Mutating a minibinder against an Actinomycetospora 2'-5' RNA ligase family protein

The target was a 2'-5' RNA ligase family protein from Actinomycetospora, possibly a single domain of it.

Target sequence: MSDPLIVSAVLAAGAQDDLDARRRRWFPAERLQVGAHLTLFHALPGDRAPEVAAALRELTGERPAPAITVGEAFGLGRGVAVRTPSPALKEIRATIADRFRDDLTAQDARPWRPHLTLQNKVGPDEARRTLASVRADHTPYDTVVEALALWRYRHGPWEAAGEFRFGPGAGRTTRSCT

Starting minibinder sequence: SEFKRYVFRIIDRMAEEGASDKEVYELFDAVEEMAERAYRSGNYSFHRELMEIAMKMGDYFPQLDDAFDELLAAFR

A model of the two together, with the target as the first chain:
């Protein structure tokens, strides 16, 4: 398999900061290495990177930033996540999945259930306690997806391969395509 | 490599026979630990093999989706 491509959503800075802070609180400190992230695809074909980038550019151009909810918390078994429903983002993801359907891994072909992980790598009792705590403090709120980000996976470090911003005027001049 | 092929056969058998969540998580955690160790030691060839193993597990075992996302992100 060629080096796979990862597509993720970039949330508005306020939501990003909030979710990063929650991950710092709940994720085991020794295992926390990245900020909050919302993944659309884990392994699109790297040899089709120009086509993926073109699709992302097309789908973000002239579209407003999709609304997305930082939704209710739920248990992961060994952790806690929040749901992140977005009908507009789901439609965009489905369009990409359809265009690349013959190249999707089984993981990416499964029904997409958008979520953002606050905690993983803990025992079930700790996860249940965290879930209760998050539910007590968390009120779902709305925010936006500002961009889609494209990364190429290599031998560990992701290589940034583009950021495709939504919205008239914002997305037209900030494209990066390599 | 012989190691990767051996582990792939184990994963295939686990999927065919319906391995428990505990068995799936235990193998994934071991693969993740080895991948982290390989990366820190600069053994990028072995790290890549371990990531391929993790990807195969993610394809078979949906309960790993969140752990796999975290694993991918950890090596940025």
């Amino acid at each position: 398999m060629s080096d796979p491509l990862i597509v993720s959503a970039v949330l508005a800075a306020g939501a990003q900061d909030d979710l990063d802070a929650r991950r710092r609180r709940w994720f085991p400190a020794e295992r926390l290495q990245v900020g909050a992230h919302l993944t659309l695809f884990h392994a699109l074909p790297g040899d089709r990177a120009p086509e993926v980038a073109a699709a992302l550019r097309e789908l973000t151009g002239e579209r407003p930033a999709p609304a997305i909810t930082v939704g209710e918390a739920f248990g992961l078994g060994r952790g806690v996540a929040v749901r992140t429903p977005s009908p507009a983002l789901k439609e965009i993801r489905a369009t990409i999945a359809d265009r690349f359907r013959d190249d999707l891994t089984a993981q990416d072909a499964r029904p997409w259930r958008p979520h953002l992980t606050l905690q993983n790598k803990v025992g079930p009792d700790e996860a249940r306690r965290t879930l209760a705590s998050v539910r007590a403090d968390h009120t779902p709120y709305d925010t936006v997806v500002e961009a889609l980000a494209l990364w190429r996976y290599r031998h560990g470090p992701w290589e940034a391969a583009g950021e495709f911003r939504f919205g008239p005027g914002a997305g037209r001049t900030t494209r990066s395509c390599t | 490599s012989e190691f990767k092929r051996y582990v792939f056969r184990i994963i295939d058998r686990m999927a065919e026979e319906g391995a428990s969540d505990k068995e799936v998580y235990e193998l994934f955690d071991a693969v993740e630990e080895m991948a982290e160790r390989a990366y820190r030691s600069g053994n990028y060839s072995f790290h890549r093999e371990l990531m391929e193993i993790a990807m195969k597990m993610g394809d078979y075992f949906p309960q790993l989706d969140d752990a796999f996302d975290e694993l991918l992100a950890a090596f940025r």

All structures and effects on binding described here were computed, not measured.

Round 1 tested p.Asp69Arg, in the binder's fourth helix, and predicted affinity decreased. Asp69 had formed a hydrogen bond with the target's His42. With arginine, the complex could not be modelled with confidence, so its contacts were unknown. A long, positive side chain may have been a poor substitute for a short hydrogen-bond acceptor. The starting design remained the running best.

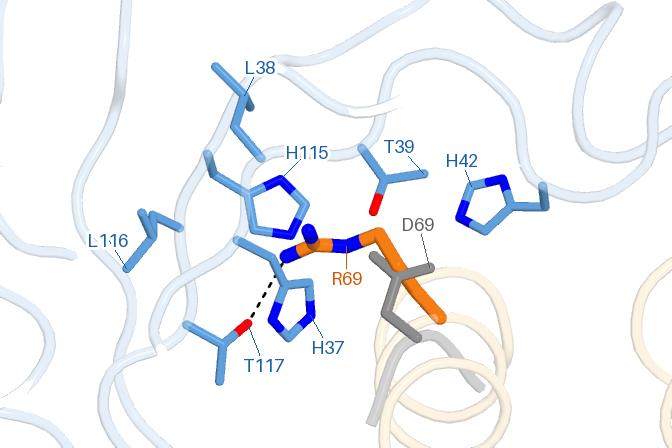
The p.Asp69Arg site near the target's His37, Thr39, His42 and His115, with the old side chain in gray, the new one in orange and target residues in blue. Here and below, any dashes link polar atoms that lie close in one sampled model; the description keeps to bonds found in a majority of the models.

In round 2, p.Arg48Met in the third helix was predicted to be neutral. Arg48 had formed a salt bridge with the target's Asp3, whereas methionine rested against the target's Tyr153. This nonpolar contact, along with a few gained elsewhere, may have offset the lost charge pair. The mutation was not kept.

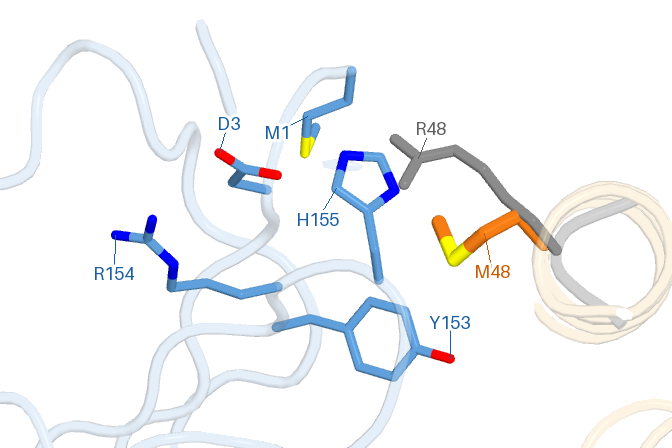
The p.Arg48Met site with the target's Asp3, Tyr153 and His155.

Round 3 introduced p.Gly58Leu, also in the third helix, which was predicted to impair binding. The backbone hydrogen bond from this position to the target's Arg110 survived, and leucine added contact with the target's Gln107. The contacts alone did not explain the result, although a bulky side chain might have crowded a close backbone approach. Glycine stayed.

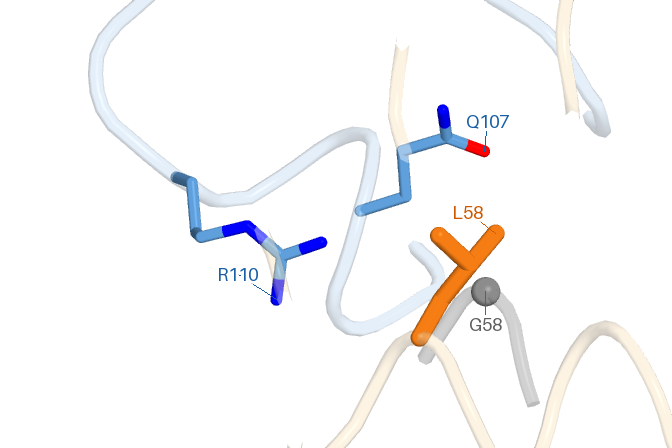
The p.Gly58Leu site with the target's Gln107 and Arg110.

Next door, p.Asp59Thr was predicted to be deleterious in round 4. Threonine preserved aspartate's contact with the target's Ala106 and its backbone hydrogen bond to the target's Arg110, but lost the hydrogen bond to the backbone of the target's Gln107. The binder's Asp65 also lost its bond to Gln107. A carboxylate seemed better suited to this polar network than a hydroxyl, and Asp59 was retained.

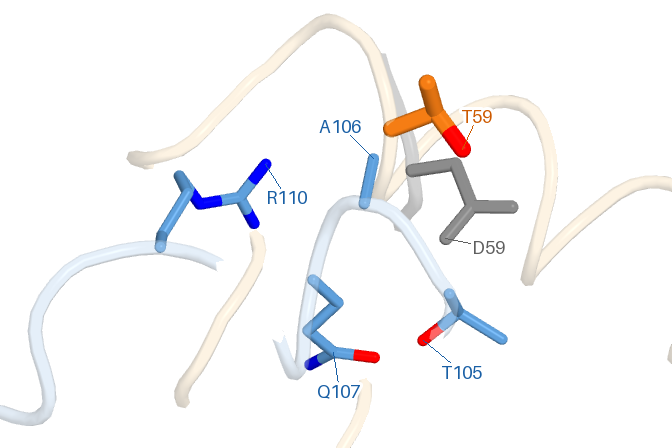
The p.Asp59Thr site with the target's Thr105, Ala106, Gln107 and Arg110.

With p.Ala67Asp in round 5, predicted affinity increased. Ala67, in the fourth helix, had only grazed the target's Asn120 and Lys121. Aspartate formed salt bridges with the target's Arg78 and Lys121 and a hydrogen bond with Asn120. The gain probably came from placing a negative charge within reach of positive groups that a methyl group could not engage. This variant became the running best.

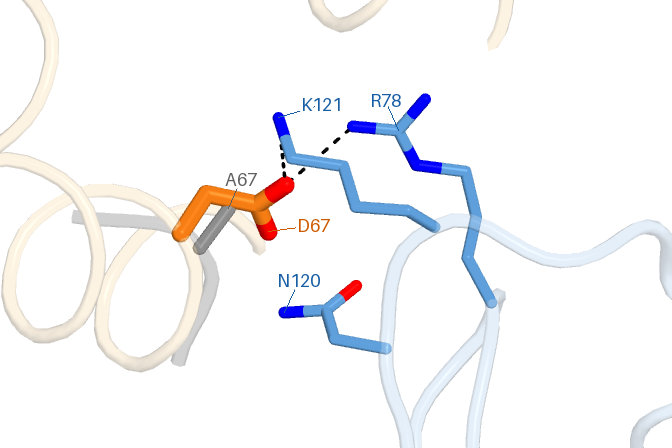
The p.Ala67Asp site with the target's Arg78, Asn120 and Lys121.

Round 6 added p.Met55Phe in the third helix, and the design was predicted to bind better. Methionine had touched the target's Pro4 and Ala43, and phenylalanine kept those contacts while also reaching the target's Trp158. The broad, rigid ring probably covered this hydrophobic patch more fully. The gain came even though the binder's His47 slipped away from the target's Tyr153 and its Asp67 lost the bond to Asn120. The running best now carried p.Met55Phe+p.Ala67Asp.

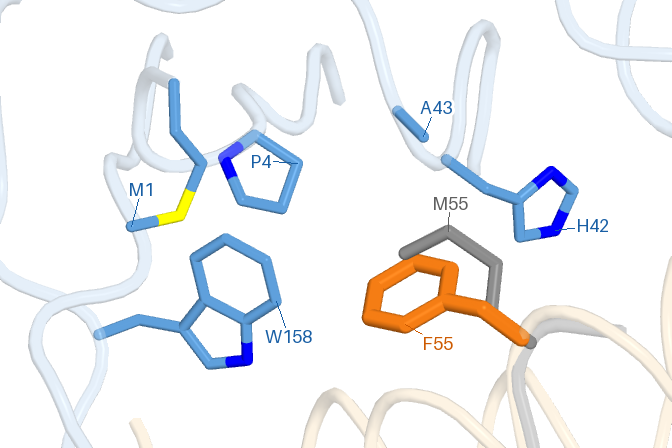
The p.Met55Phe site with the target's Pro4, His42, Ala43 and Trp158.

At the same position, round 7 tried p.Phe55Leu, which was predicted to bind worse than the running best. Leucine still met the target's Ala43 but fell short of Pro4 and Trp158, and contacts gained elsewhere did not compensate. Being hydrophobic was apparently not enough without the reach of the ring, so phenylalanine stayed.

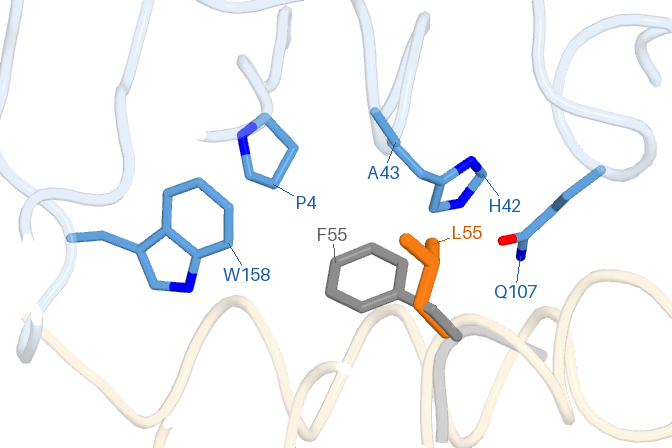
The p.Phe55Leu site with the target's Pro4, Ala43 and Trp158.

In round 8, p.Phe55Thr was predicted to be strongly deleterious. Threonine made no consistent contact with the target, and the binder's Arg48 lost a hydrogen bond to the target's His155. The small, polar side chain presumably left the hydrophobic patch uncovered. From phenylalanine to leucine to threonine, predicted binding fell as coverage shrank, and Phe55 was again retained.

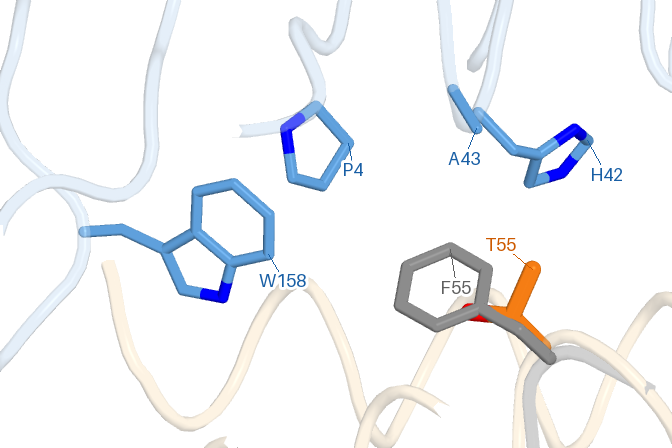
The p.Phe55Thr site with the target's Pro4, Ala43 and Trp158.

Round 9 made p.Met51Ile, one helical turn away, and predicted affinity was essentially unchanged. Both side chains lay against the target's Tyr153, suggesting that this ring accepted a flexible or a branched nonpolar partner. The binder's Asp69 packed less closely with the target's His42, at no evident cost. The running best kept methionine.

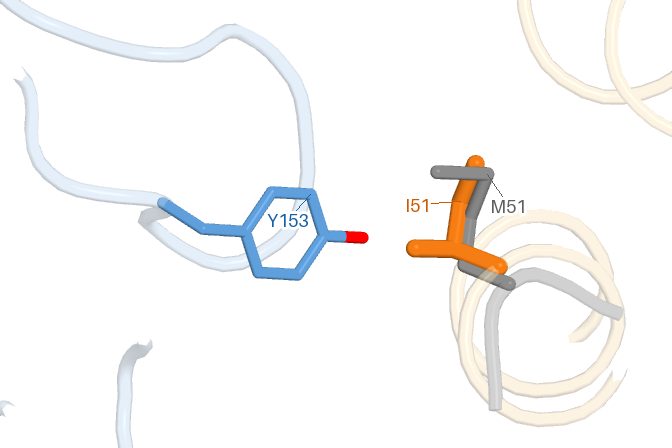
The p.Met51Ile site with the target's Tyr153.

The mutation in round 10, p.Asp59Arg, was predicted to impair binding. Aspartate had hydrogen-bonded to the backbone of the target's Ala106 and Gln107 and, through its own backbone, to the target's Arg110. Arginine gave up these bonds and touched only the target's Thr105, while the binder's Gly58 also lost its bond to Arg110. As with threonine, the likely problem was the missing carboxylate, here perhaps compounded by a positive charge near Arg110. Asp59 stayed.

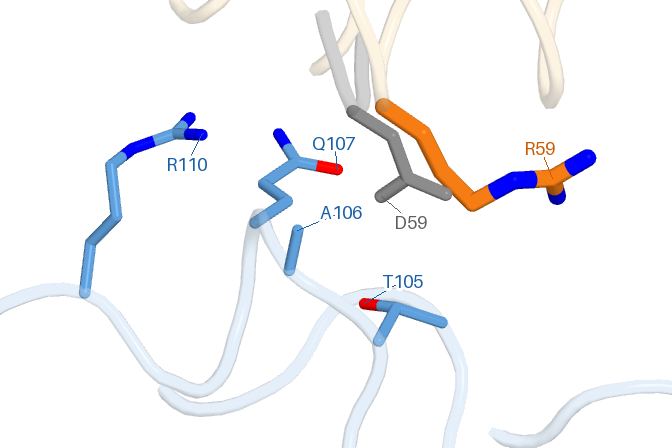
The p.Asp59Arg site with the target's Thr105, Ala106, Gln107 and Arg110.

Round 11 moved to the second helix with p.Glu32Tyr, which was predicted to be neutral. A salt bridge with the target's Lys121 gave way to tyrosine leaning on the same lysine. Lysine offers a hydrocarbon stem as well as a charged tip, which may explain why either partner served. The mutation was not adopted.

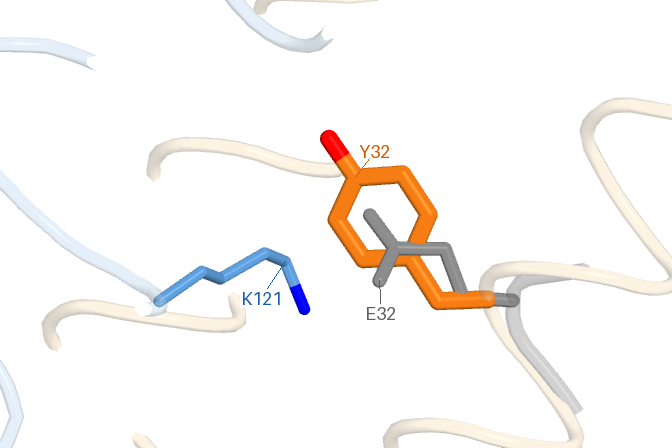
The p.Glu32Tyr site with the target's Lys121.

Predicted affinity decreased in round 12 with p.Phe68Tyr, in the fourth helix. Either ring sat against the target's His42 and Gln107, but with tyrosine the binder's Asp69 and Leu72 both lost their packing with His42. The added hydroxyl may have been hard to accommodate, nudging these neighbors out of place. Phenylalanine was kept.

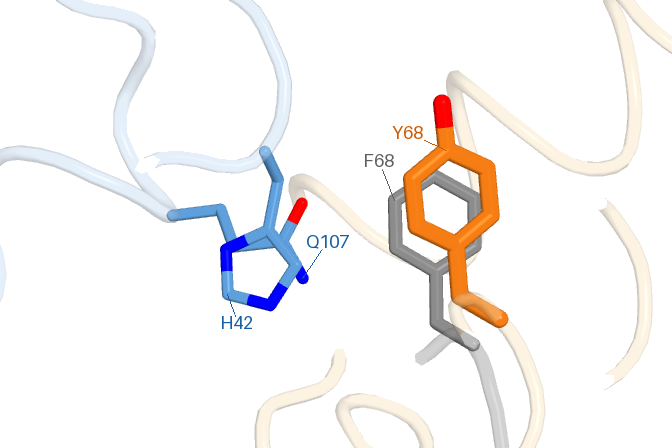
The p.Phe68Tyr site with the target's His42 and Gln107.

In round 13, p.Phe75Leu near the end of that helix left predicted binding about the same. Leucine preserved both the contact with the target's Gly156 and the backbone-to-backbone hydrogen bond with the target's Trp158. That bond did not involve the side chain, which may be why the swap was tolerated here, unlike at binder position 55. The running best was unchanged.

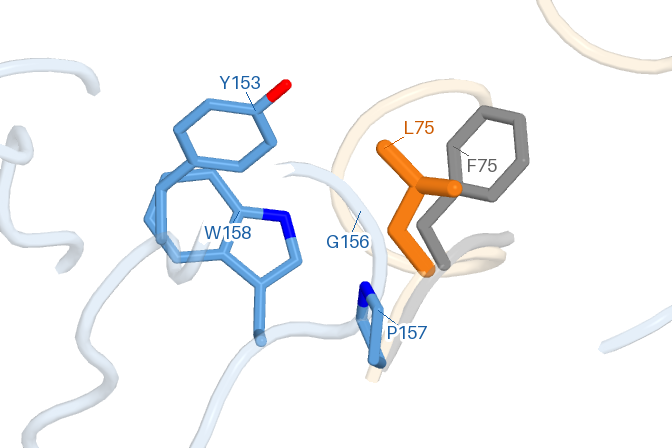
The p.Phe75Leu site with the target's Gly156, Pro157 and Trp158.

Round 14 tested p.Asp66Ala, in the fourth helix, and it was predicted to be beneficial. Aspartate had touched the target's Leu76 and His115 and hydrogen-bonded to the histidine, whereas alanine touched only Leu76. Elsewhere, the binder's Asp67 regained its bond to the target's Asn120 and its His47 returned to Tyr153, though its Asp69 packed less closely with His42. Burying a charge beside a leucine may have cost more than the hydrogen bond repaid, and alanine also favors helices. The mutation joined the running best.

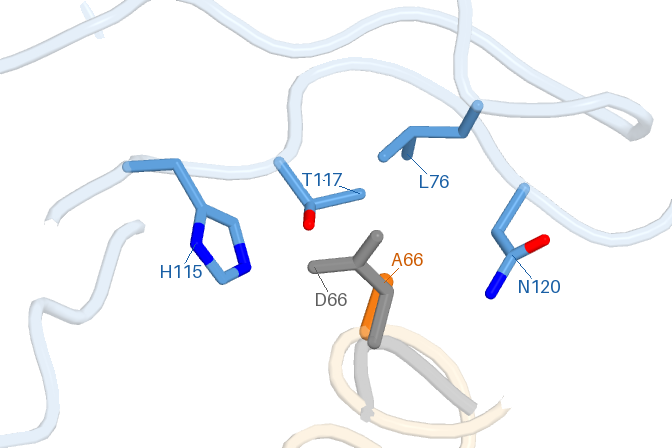
The p.Asp66Ala site with the target's Leu76, His115, Thr117 and Asn120.

For p.Gly58Ala in round 15, the predicted effect was neutral. The backbone hydrogen bond to the target's Arg110 persisted, although the binder's Phe55 lost touch with the target's Trp158. Taken with the earlier leucine variant, this suggested room for a methyl group but not for a large side chain. Glycine was retained.

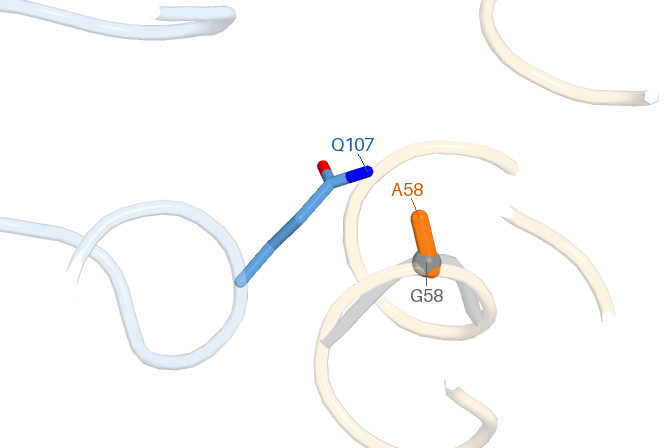
The p.Gly58Ala site with the target's Gln107.

The best design overall carried p.Met55Phe+p.Asp66Ala+p.Ala67Asp. It was predicted to bind far better than the starting design, and its interface was modelled with confidence.

Final minibinder sequence: SEFKRYVFRIIDRMAEEGASDKEVYELFDAVEEMAERAYRSGNYSFHRELMEIAFKMGDYFPQLDADFDELLAAFR

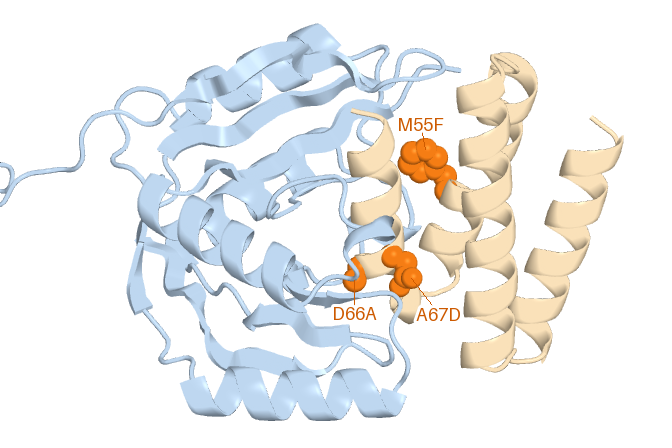
The whole final complex, with the target in pale blue, the binder in pale orange and the side chains that differ from the start as orange spheres.

The predictions favored a binder that combined hydrophobic coverage with precisely placed acids, mainly on its third and fourth helices. The target's Pro4, Ala43 and Trp158 were best served by a large aromatic side chain at binder position 55, and its His42 and Gln107 by phenylalanine at 68. The binder's Leu72, never varied, lay against the target's Ile6, His42 and Trp158. Aspartate was favored at binder position 67 for the target's Arg78 and Lys121, at 59 for the backbone of Ala106 and Gln107, and, less certainly, at 69 for His42. Small side chains suited the binder elsewhere: alanine at 66 beside the target's Leu76, and glycine or alanine at 58 beside Arg110. Binder positions 32, 48, 51 and 75 each tolerated the one alternative tried.

The changes to avoid in the binder, according to the predictions, were a smaller side chain at 55, bulk at 58, loss of the carboxylate at 59, an added hydroxyl at 68 and arginine at 69. Acids were not favored everywhere: at neighboring positions 66 and 67, predicted binding improved when one was removed beside a nonpolar target residue and when one was added facing positive charges.